Q: What chemical problem does this site on the DUF7344 domain-containing protein from Natrinema pose?

A: Its largely helical surface mixes acidic, basic and nonpolar side chains, so a binder must cover the nonpolar ones while accommodating both kinds of charge. All structures and outcomes here are computed, not measured.

Q: The target sequence is: MNTGVDAPSPDLDTLYDLLSAARRRYVLYYFLKYDQATVDELGQRIAAREHEGSIEGESAELVEAVTVSLIHKHVPRLADHGLVTYDRRNDEIGVGERFEAIRETVERARKDEEVEPIEIDSDAPRSFRYSDPVTEPTSDE

The starting 79-residue minibinder is: MLSRKRRIFRLQRKAYTKGYEIVDENGISIEDFLDQYAYEVDDYDDADELLRELIRYLRFLKRFLKRKGVEVDIEDLFA

Predicted starting complex, target first:
């Protein structure tokens, strides 16, 4: 296996540009634990995360909006830099050959986001409790 | 039942997927493509805005591909 070992990381400016979008960060965080997903699965998980702290849960429309953004630019941009693979015919996204070179940076970003203080005006900390999946199939559509 | 917004999202999904496919299969730079279309839509609650964004993308895609020597019929993007 020399592809992952021999694949250099993106330069620092590129890496930080890739990390500047929350949806791109979540795709990368997903691949810290998993090695494959469909675009629909990522769309559902990201939409659920964007509704973190929201009572309504996510709508099907939010899921579709997130999924469209993944297809339109986020996944192609990550794939162009070798961080993920994107099989459009089977709607599958996998770990790219350069992902291991940035794994530690991605893990650090994930930890920093999870340890951020919750909203100052909140009565209780929420950051560690808001990785809930979509729990409502029939939200208030 | 599919709302008007959801129907527009499905058209966007088809168009964006097909556009990326055409760019990639013709050896056109993905970075060049993405850099020339600065698409940032935050307001997914407005169906008219979504439709306007789809139309803007289709016009951009046709012009961009024509500059690269690739002709597309807009209806083929939704096949």
């Amino acid at each position: 296996m020399n592809t992952g070992v021999d694949a250099p990381s993106p330069d620092l400016d590129t890496l930080y540009d890739l990390l500047s979008a929350a949806r791109r960060r979540y795709v990368l965080y997903y691949f810290l634990k998993y090695d494959q997903a469909t675009v629909d699965e990522l769309g559902q998980r990201i939409a659920a995360r964007e509704h973190e702290g929201s009572i309504e849960g996510e709508s099907a429309e939010l899921v579709e909006a997130v999924t469209v953004s993944l297809i339109h630019k986020h996944v192609p941009r990550l794939a162009d830099h070798g961080l993920v693979t994107y099989d459009r015919r089977n709607d599958e996204i996998g770990v790219g050959e350069r992902f291991e070179a940035i794994r530690e940076t991605v893990e650090r970003a994930r930890k920093d986001e999870e340890v951020e203080p919750i909203e100052i005006d909140s009565d209780a900390p929420r950051s560690f409790r808001y990785s809930d999946p979509v729990t409502e199939p029939t939200s208030d559509e | 039942m599919l709302s008007r917004k959801r129907r527009i999202f499905r058209l966007q999904r088809k168009a964006y997927t097909k556009g990326y496919e055409i760019v990639d299969e013709n050896g056109i730079s993905i970075e060049d493509f993405l850099d020339q279309y600065a698409y940032e839509v935050d307001d997914y609650d407005d169906a008219d805005e979504l439709l306007r964004e789809l139309i803007r993308y289709l016009r951009f895609l046709k012009r961009f591909l024509k500059r690269k020597g690739v002709e597309v019929d807009i209806e083929d993007l939704f096949a």

Were the binder to carry Ile30Val and Gln36Glu, how would it fare?

A: Likely better, and this variant becomes the parent. In helix 2, Ile30 rests against target Pro76 and Asp80, which the smaller valine only grazes. Position 36 has no stable contact either way, so the contacts leave the gain unexplained.

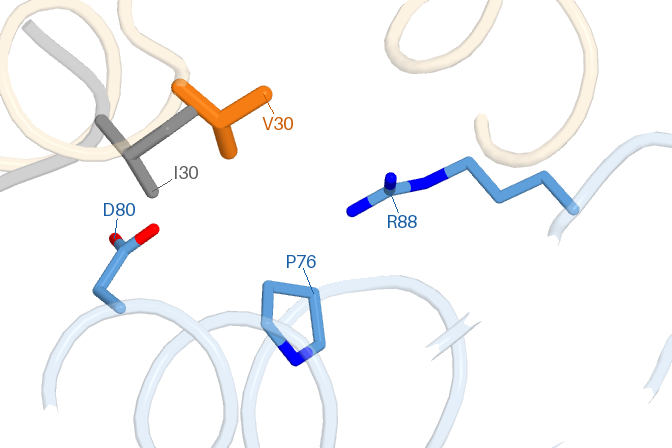
Ile30Val near target Pro76, Asp80 and Arg88, with the old side chain gray, the new orange and target residues blue. Throughout, dashed lines are the polar contacts of just the one model drawn; the text counts only contacts that most of the models share.

Q: Do Lys5Asn and Tyr16Gly improve or spoil binding?

A: They are predicted to spoil it badly, leaving no reliable pose. In helix 1, Lys5 pairs with target Glu61, and Tyr16 covers target Val68 and His72. Losing either the charge or the ring could be responsible.

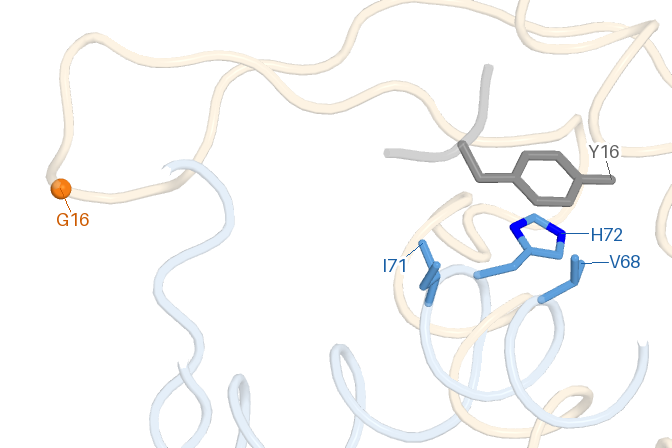
Tyr16Gly overlaid on the parent's pose, near target Val68, Ile71 and His72.

Q: Which binds more strongly, the parent or Gln12Glu with Arg67Lys?

A: The parent, by far, in the predictions; the variant cannot be placed confidently. Gln12 lies against target Val68, where a charge may be unwelcome. Arg67, in helix 3, has no regular target contact, but cannot be cleared of blame.

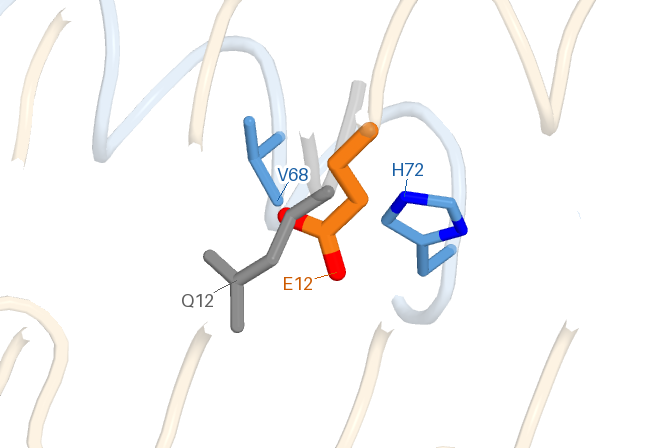
Gln12Glu beside target Val68 and His72.

Q: How would Ser3Asp with Asp24Asn fare?

A: Likely worse. Near the binder's N-terminus, Asp3 brings a negative charge close to target Glu61, suggesting repulsion. Position 24 only brushes target Arg88, before and after. Binder Arg10 also loses its salt bridge to target Glu64.

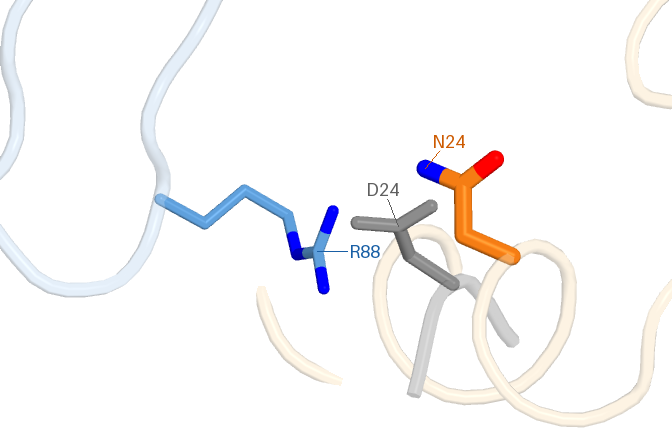
Asp24Asn beside target Arg88.

Q: Do Phe9Leu and Val41Asp help or hurt?

A: They are predicted to help, giving a new parent that keeps Val30 and Glu36. Leu9 retains phenylalanine's packing on target Glu64, Ala65 and Val68, though not Glu61. In the loop after helix 2, Val41 touches target His72, whereas Asp41 forms salt bridges with target Arg24 and Arg77. That charge match is a plausible explanation, though neither substitution is tested alone.

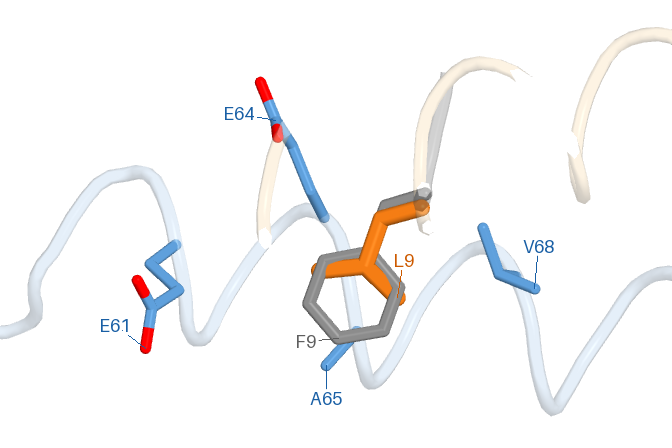
Phe9Leu among target Glu61, Glu64, Ala65 and Val68.

Q: Where does Arg6Lys with Tyr16Ser rank against this parent?

A: Far lower in predicted binding, with no dependable pose. Arg6, in helix 1, forms a salt bridge with target Glu64. Lysine keeps the charge with less reach, while serine strips the ring from target Val68 and His72, as glycine does.

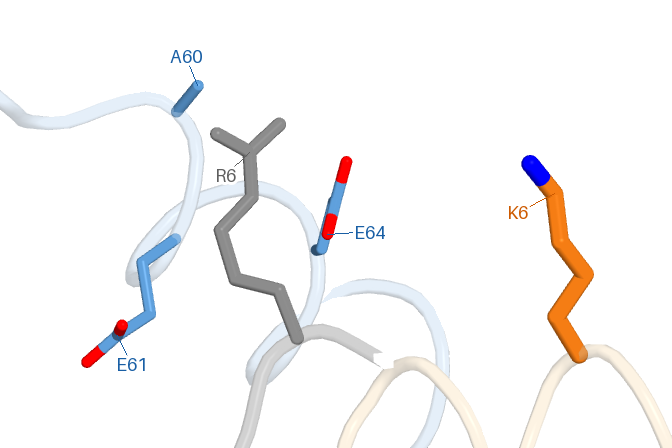
Arg6Lys overlaid on the parent's pose, near target Ala60, Glu61 and Glu64.

Q: What if the binder carried Tyr16Phe and Asp42Glu?

A: It would likely be on par, so the parent stays. Phe16 still covers target Val68 and His72, suggesting that the ring matters more than the hydroxyl. Loop position 42 hydrogen-bonds to target Lys73 through its backbone, which either acid can do.

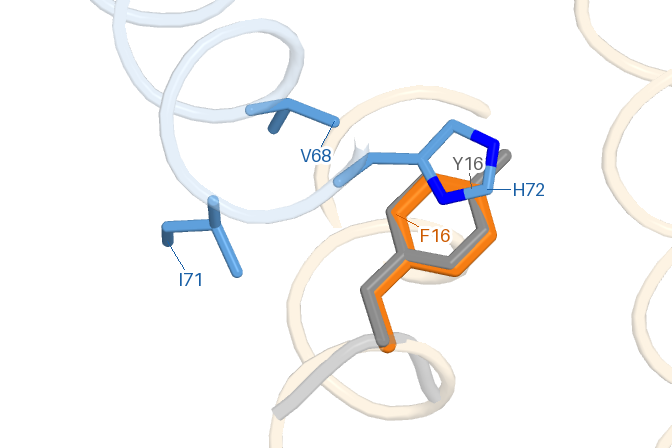
Tyr16Phe near target Val68, Ile71 and His72.

Q: What do Arg6Glu and Glu40Asp do to binding?

A: They are expected to weaken it. Glu6 hydrogen-bonds to the backbone of target Glu61, but sits near that residue's like charge and gives up the bridge to target Glu64. Binder loop position 40 loses its backbone hydrogen bond to target Lys73.

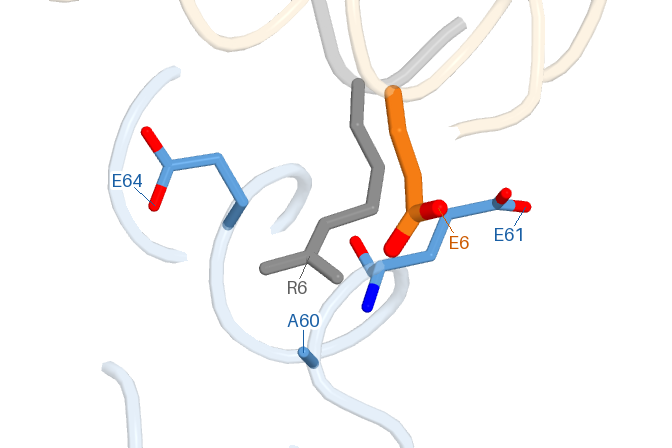
Arg6Glu near target Ala60, Glu61 and Glu64.

Q: Which is stronger, Arg6His with Gln12Trp or the parent?

A: The parent, by a wide predicted margin. His6 lies against target Ala60, Glu61 and Glu64 without a salt bridge. Trp12 meets only target Val68, as glutamine does, so its bulk adds no new partner.

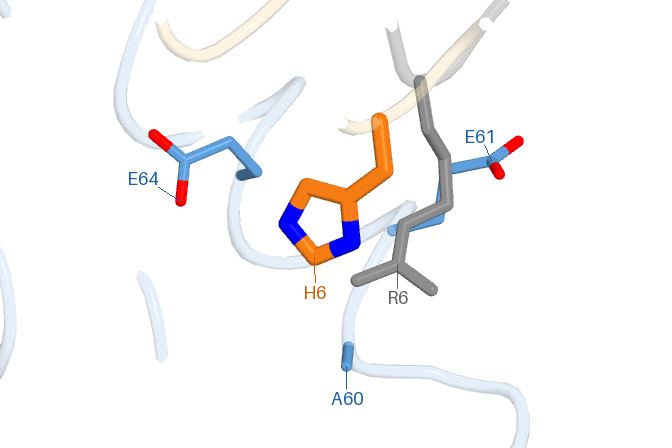
Arg6His near target Ala60, Glu61 and Glu64.

Q: How would the binder do with Lys5Ser and Asp41Met?

A: Likely far worse, and no convincing pose emerges. Both substitutions remove charges: Lys5's pairs with target Glu61, and Asp41's with target Arg24 and Arg77. Either loss could matter.

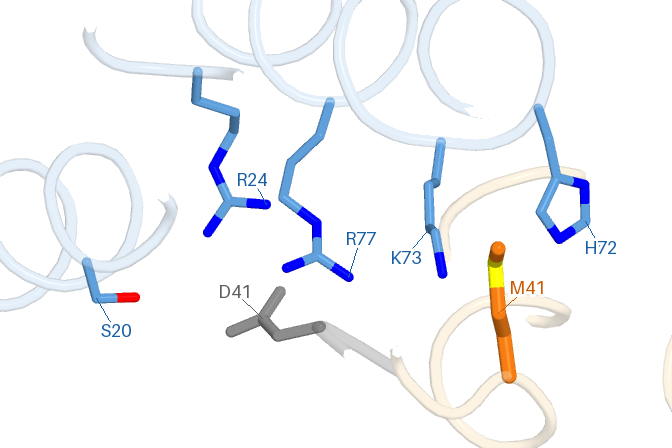
Asp41Met overlaid on the parent's pose, near target Arg24, Lys73 and Arg77.

Q: Do Leu9Asp and Tyr57Gln strengthen or weaken binding?

A: They are predicted to weaken it severely, leaving the pose uncertain. Aspartate would put a charge where Leu9 meets nonpolar target Ala65 and Val68 and acidic Glu64. Glutamine removes the helix 3 ring that leans on target His72.

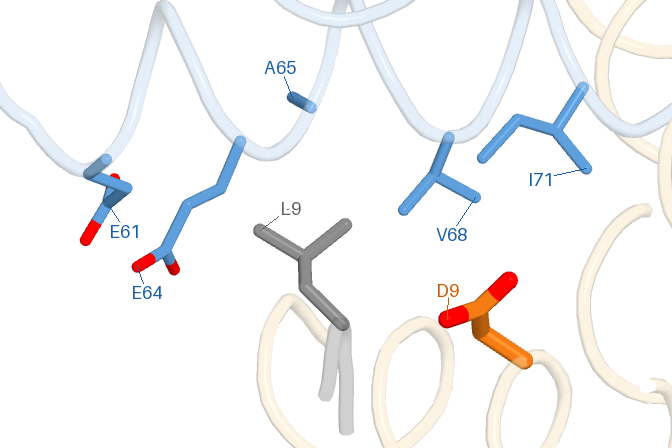
Leu9Asp overlaid on the parent's pose, near target Glu64, Ala65 and Val68.

Q: How does Gln12Asp with Tyr37Ile rank?

A: Far below the parent in the modelling, without a trustworthy pose. An acid again replaces the glutamine beside target Val68. Loop residue Tyr37 both touches and hydrogen-bonds to target His72, and isoleucine offers neither ring nor hydroxyl.

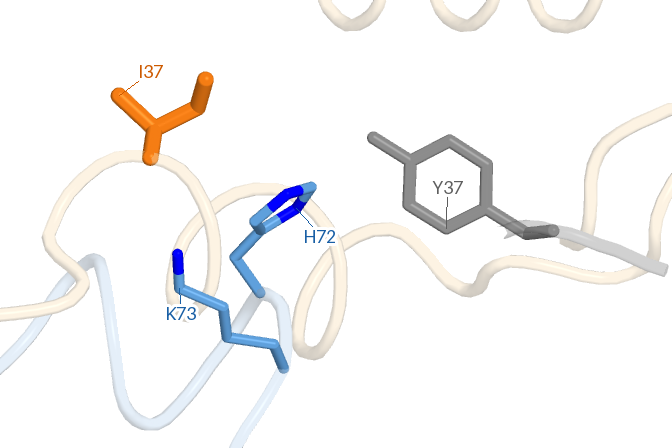
Tyr37Ile overlaid on the parent's pose, near target His72 and Lys73.

Q: Suppose the binder carried Leu9Tyr and Arg10His?

A: It is predicted to bind less well than the parent. Tyr9 keeps leucine's contacts and adds target Glu61. Its helix 1 neighbor His10 trades a salt bridge with target Glu64 for a hydrogen bond and packing, perhaps a poorer match for an acid.

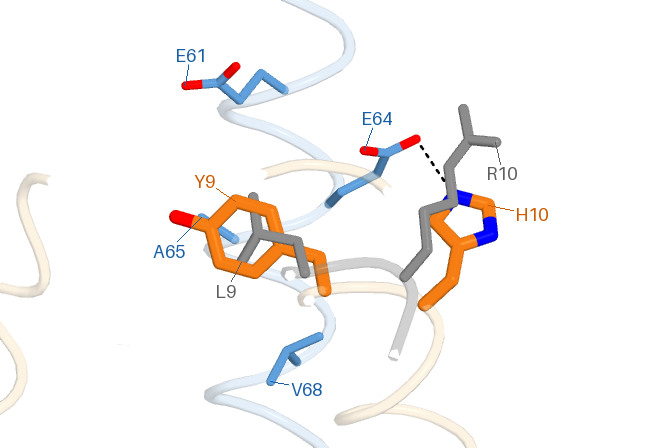
Leu9Tyr and Arg10His near target Glu61, Glu64, Ala65 and Val68.

Q: Are Asp24Tyr and Tyr57Ile a help or a hindrance?

A: A major predicted hindrance, with no settled pose. Binder Asp24 only skims target Arg89, whereas Tyr57 rests on target His72. Isoleucine, like glutamine, lacks the ring, which may be what position 57 needs, though both come with another substitution.

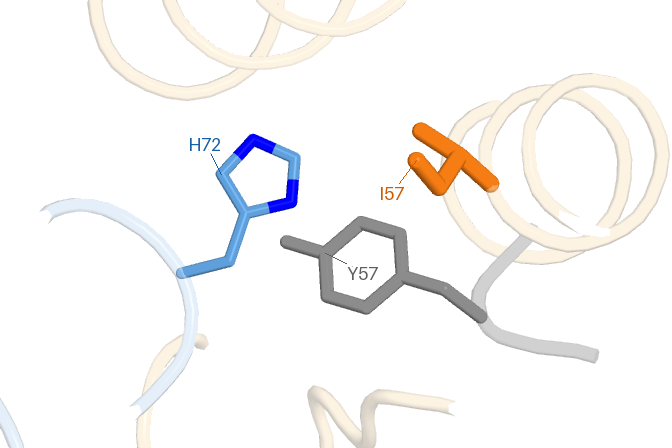
Tyr57Ile beside target His72.

Q: Rank Arg10Tyr with Glu53Gln against the parent.

A: The parent is predicted to be much stronger, and the variant's placement is unresolved. Two salt bridges become impossible: Arg10 to target Glu64, and Glu53, in helix 3, to target Lys73.

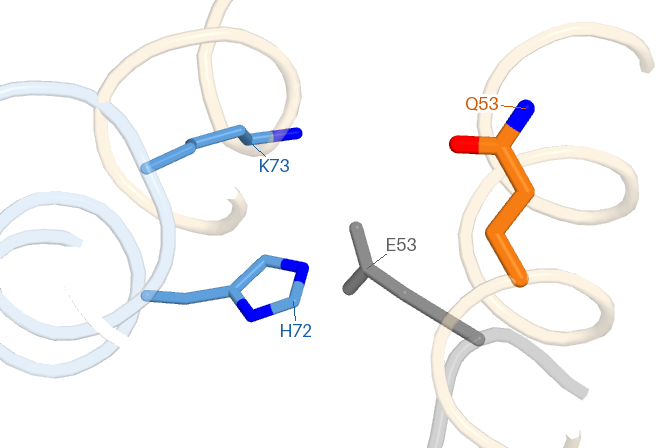
Glu53Gln overlaid on the parent's pose, near target His72 and Lys73.

Q: How would Ser3Phe with Tyr16Phe compare?

A: Likely worse. Ser3 hydrogen-bonds to target Glu61 in this parent, while Phe3 finds no lasting contact. Phe16 keeps its packing on target Val68 and His72 and appears tolerated alongside Asp42Glu, so suspicion falls on position 3.

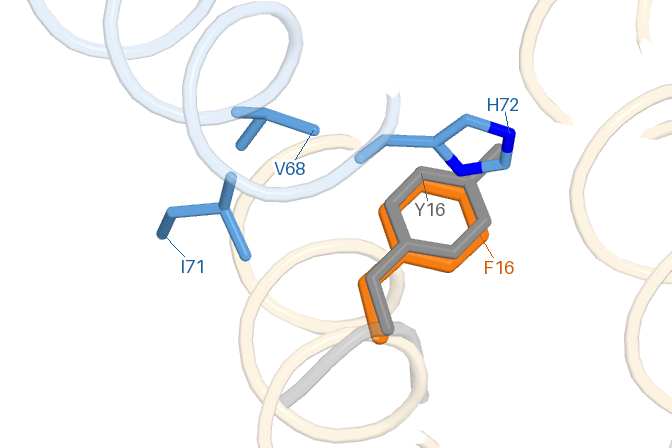
Tyr16Phe beside target Val68, Ile71 and His72.

Q: Do Arg6Gln and Asp43Lys improve or spoil binding?

A: They are expected to spoil it greatly. Gln6 still touches target Glu61 but loses the Glu64 bridge. Loop residue Asp43 pairs with target Arg23 and Lys73 and hydrogen-bonds to His74; lysine keeps none of this, probably repelled by the basic patch. Binder Asp42 takes over Arg23 and His74, but Asp41 loses both its bridges.

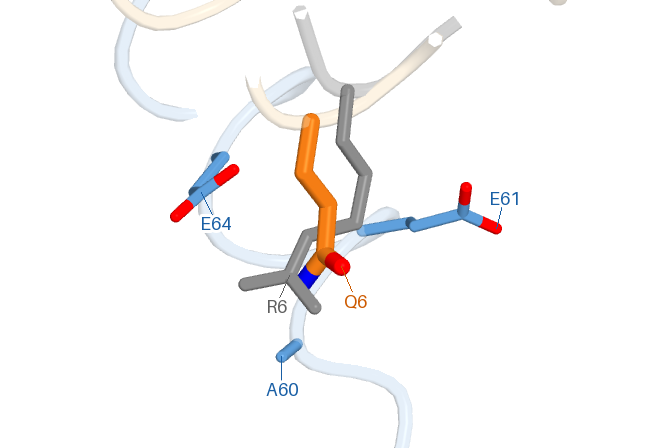
Arg6Gln near target Ala60, Glu61 and Glu64.

Q: Which binds better, the parent or Tyr37Phe with Glu53Tyr?

A: The parent, as modelled. Phe37 stays against target His72 but cannot hydrogen-bond to it. Tyr53 gains such a bond while forfeiting glutamate's salt bridge to target Lys73, and the exchange seems not to pay.

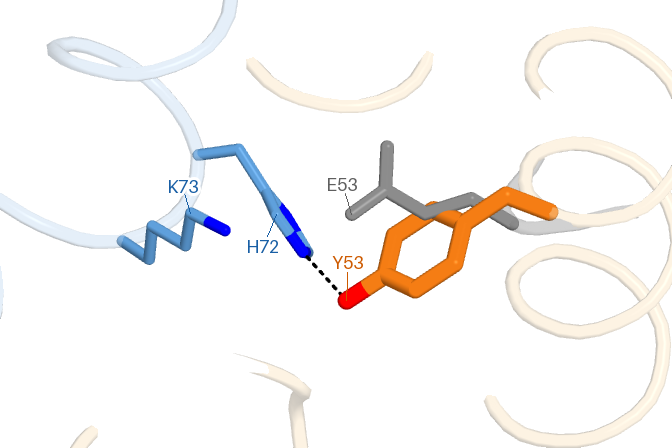
Glu53Tyr near target His72 and Lys73.

Q: Which design is best overall?

A: The one carrying Phe9Leu, Ile30Val, Gln36Glu and Val41Asp. It is predicted to bind far better than the start, with a confidently modelled interface.

Its sequence is: MLSRKRRILRLQRKAYTKGYEIVDENGISVEDFLDEYAYEDDDYDDADELLRELIRYLRFLKRFLKRKGVEVDIEDLFA

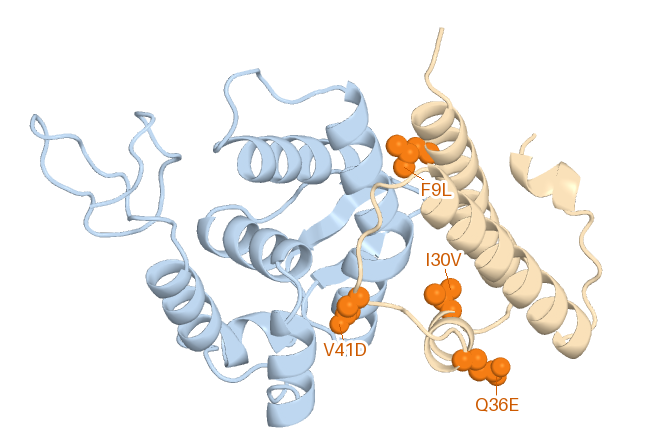
The final complex, target pale blue and binder pale orange, with side chains that differ from the start as orange spheres.

Q: What does this target want from a binder?

A: With the caution that substitutions come in pairs, the predictions favor three features. First, binder Lys5, Arg6, Arg10 and Arg13 face target Glu61, Glu64 and Asp40, helped by a small hydrogen-bonding Ser3. Second, Leu9 and neutral Gln12 cover target Val68, while rings at 16, 37 and 57 gather around target His72: tyrosine or phenylalanine at 16, preferably tyrosine at the others. Third, acids at binder 41, 43 and 53 meet target Arg23, Arg24, Lys73 and Arg77.

The predictions disfavor acids at binder 3, 6, 9 and 12, a positive charge at 43, removing the rings around target His72, and trading salt bridges for neutral contacts.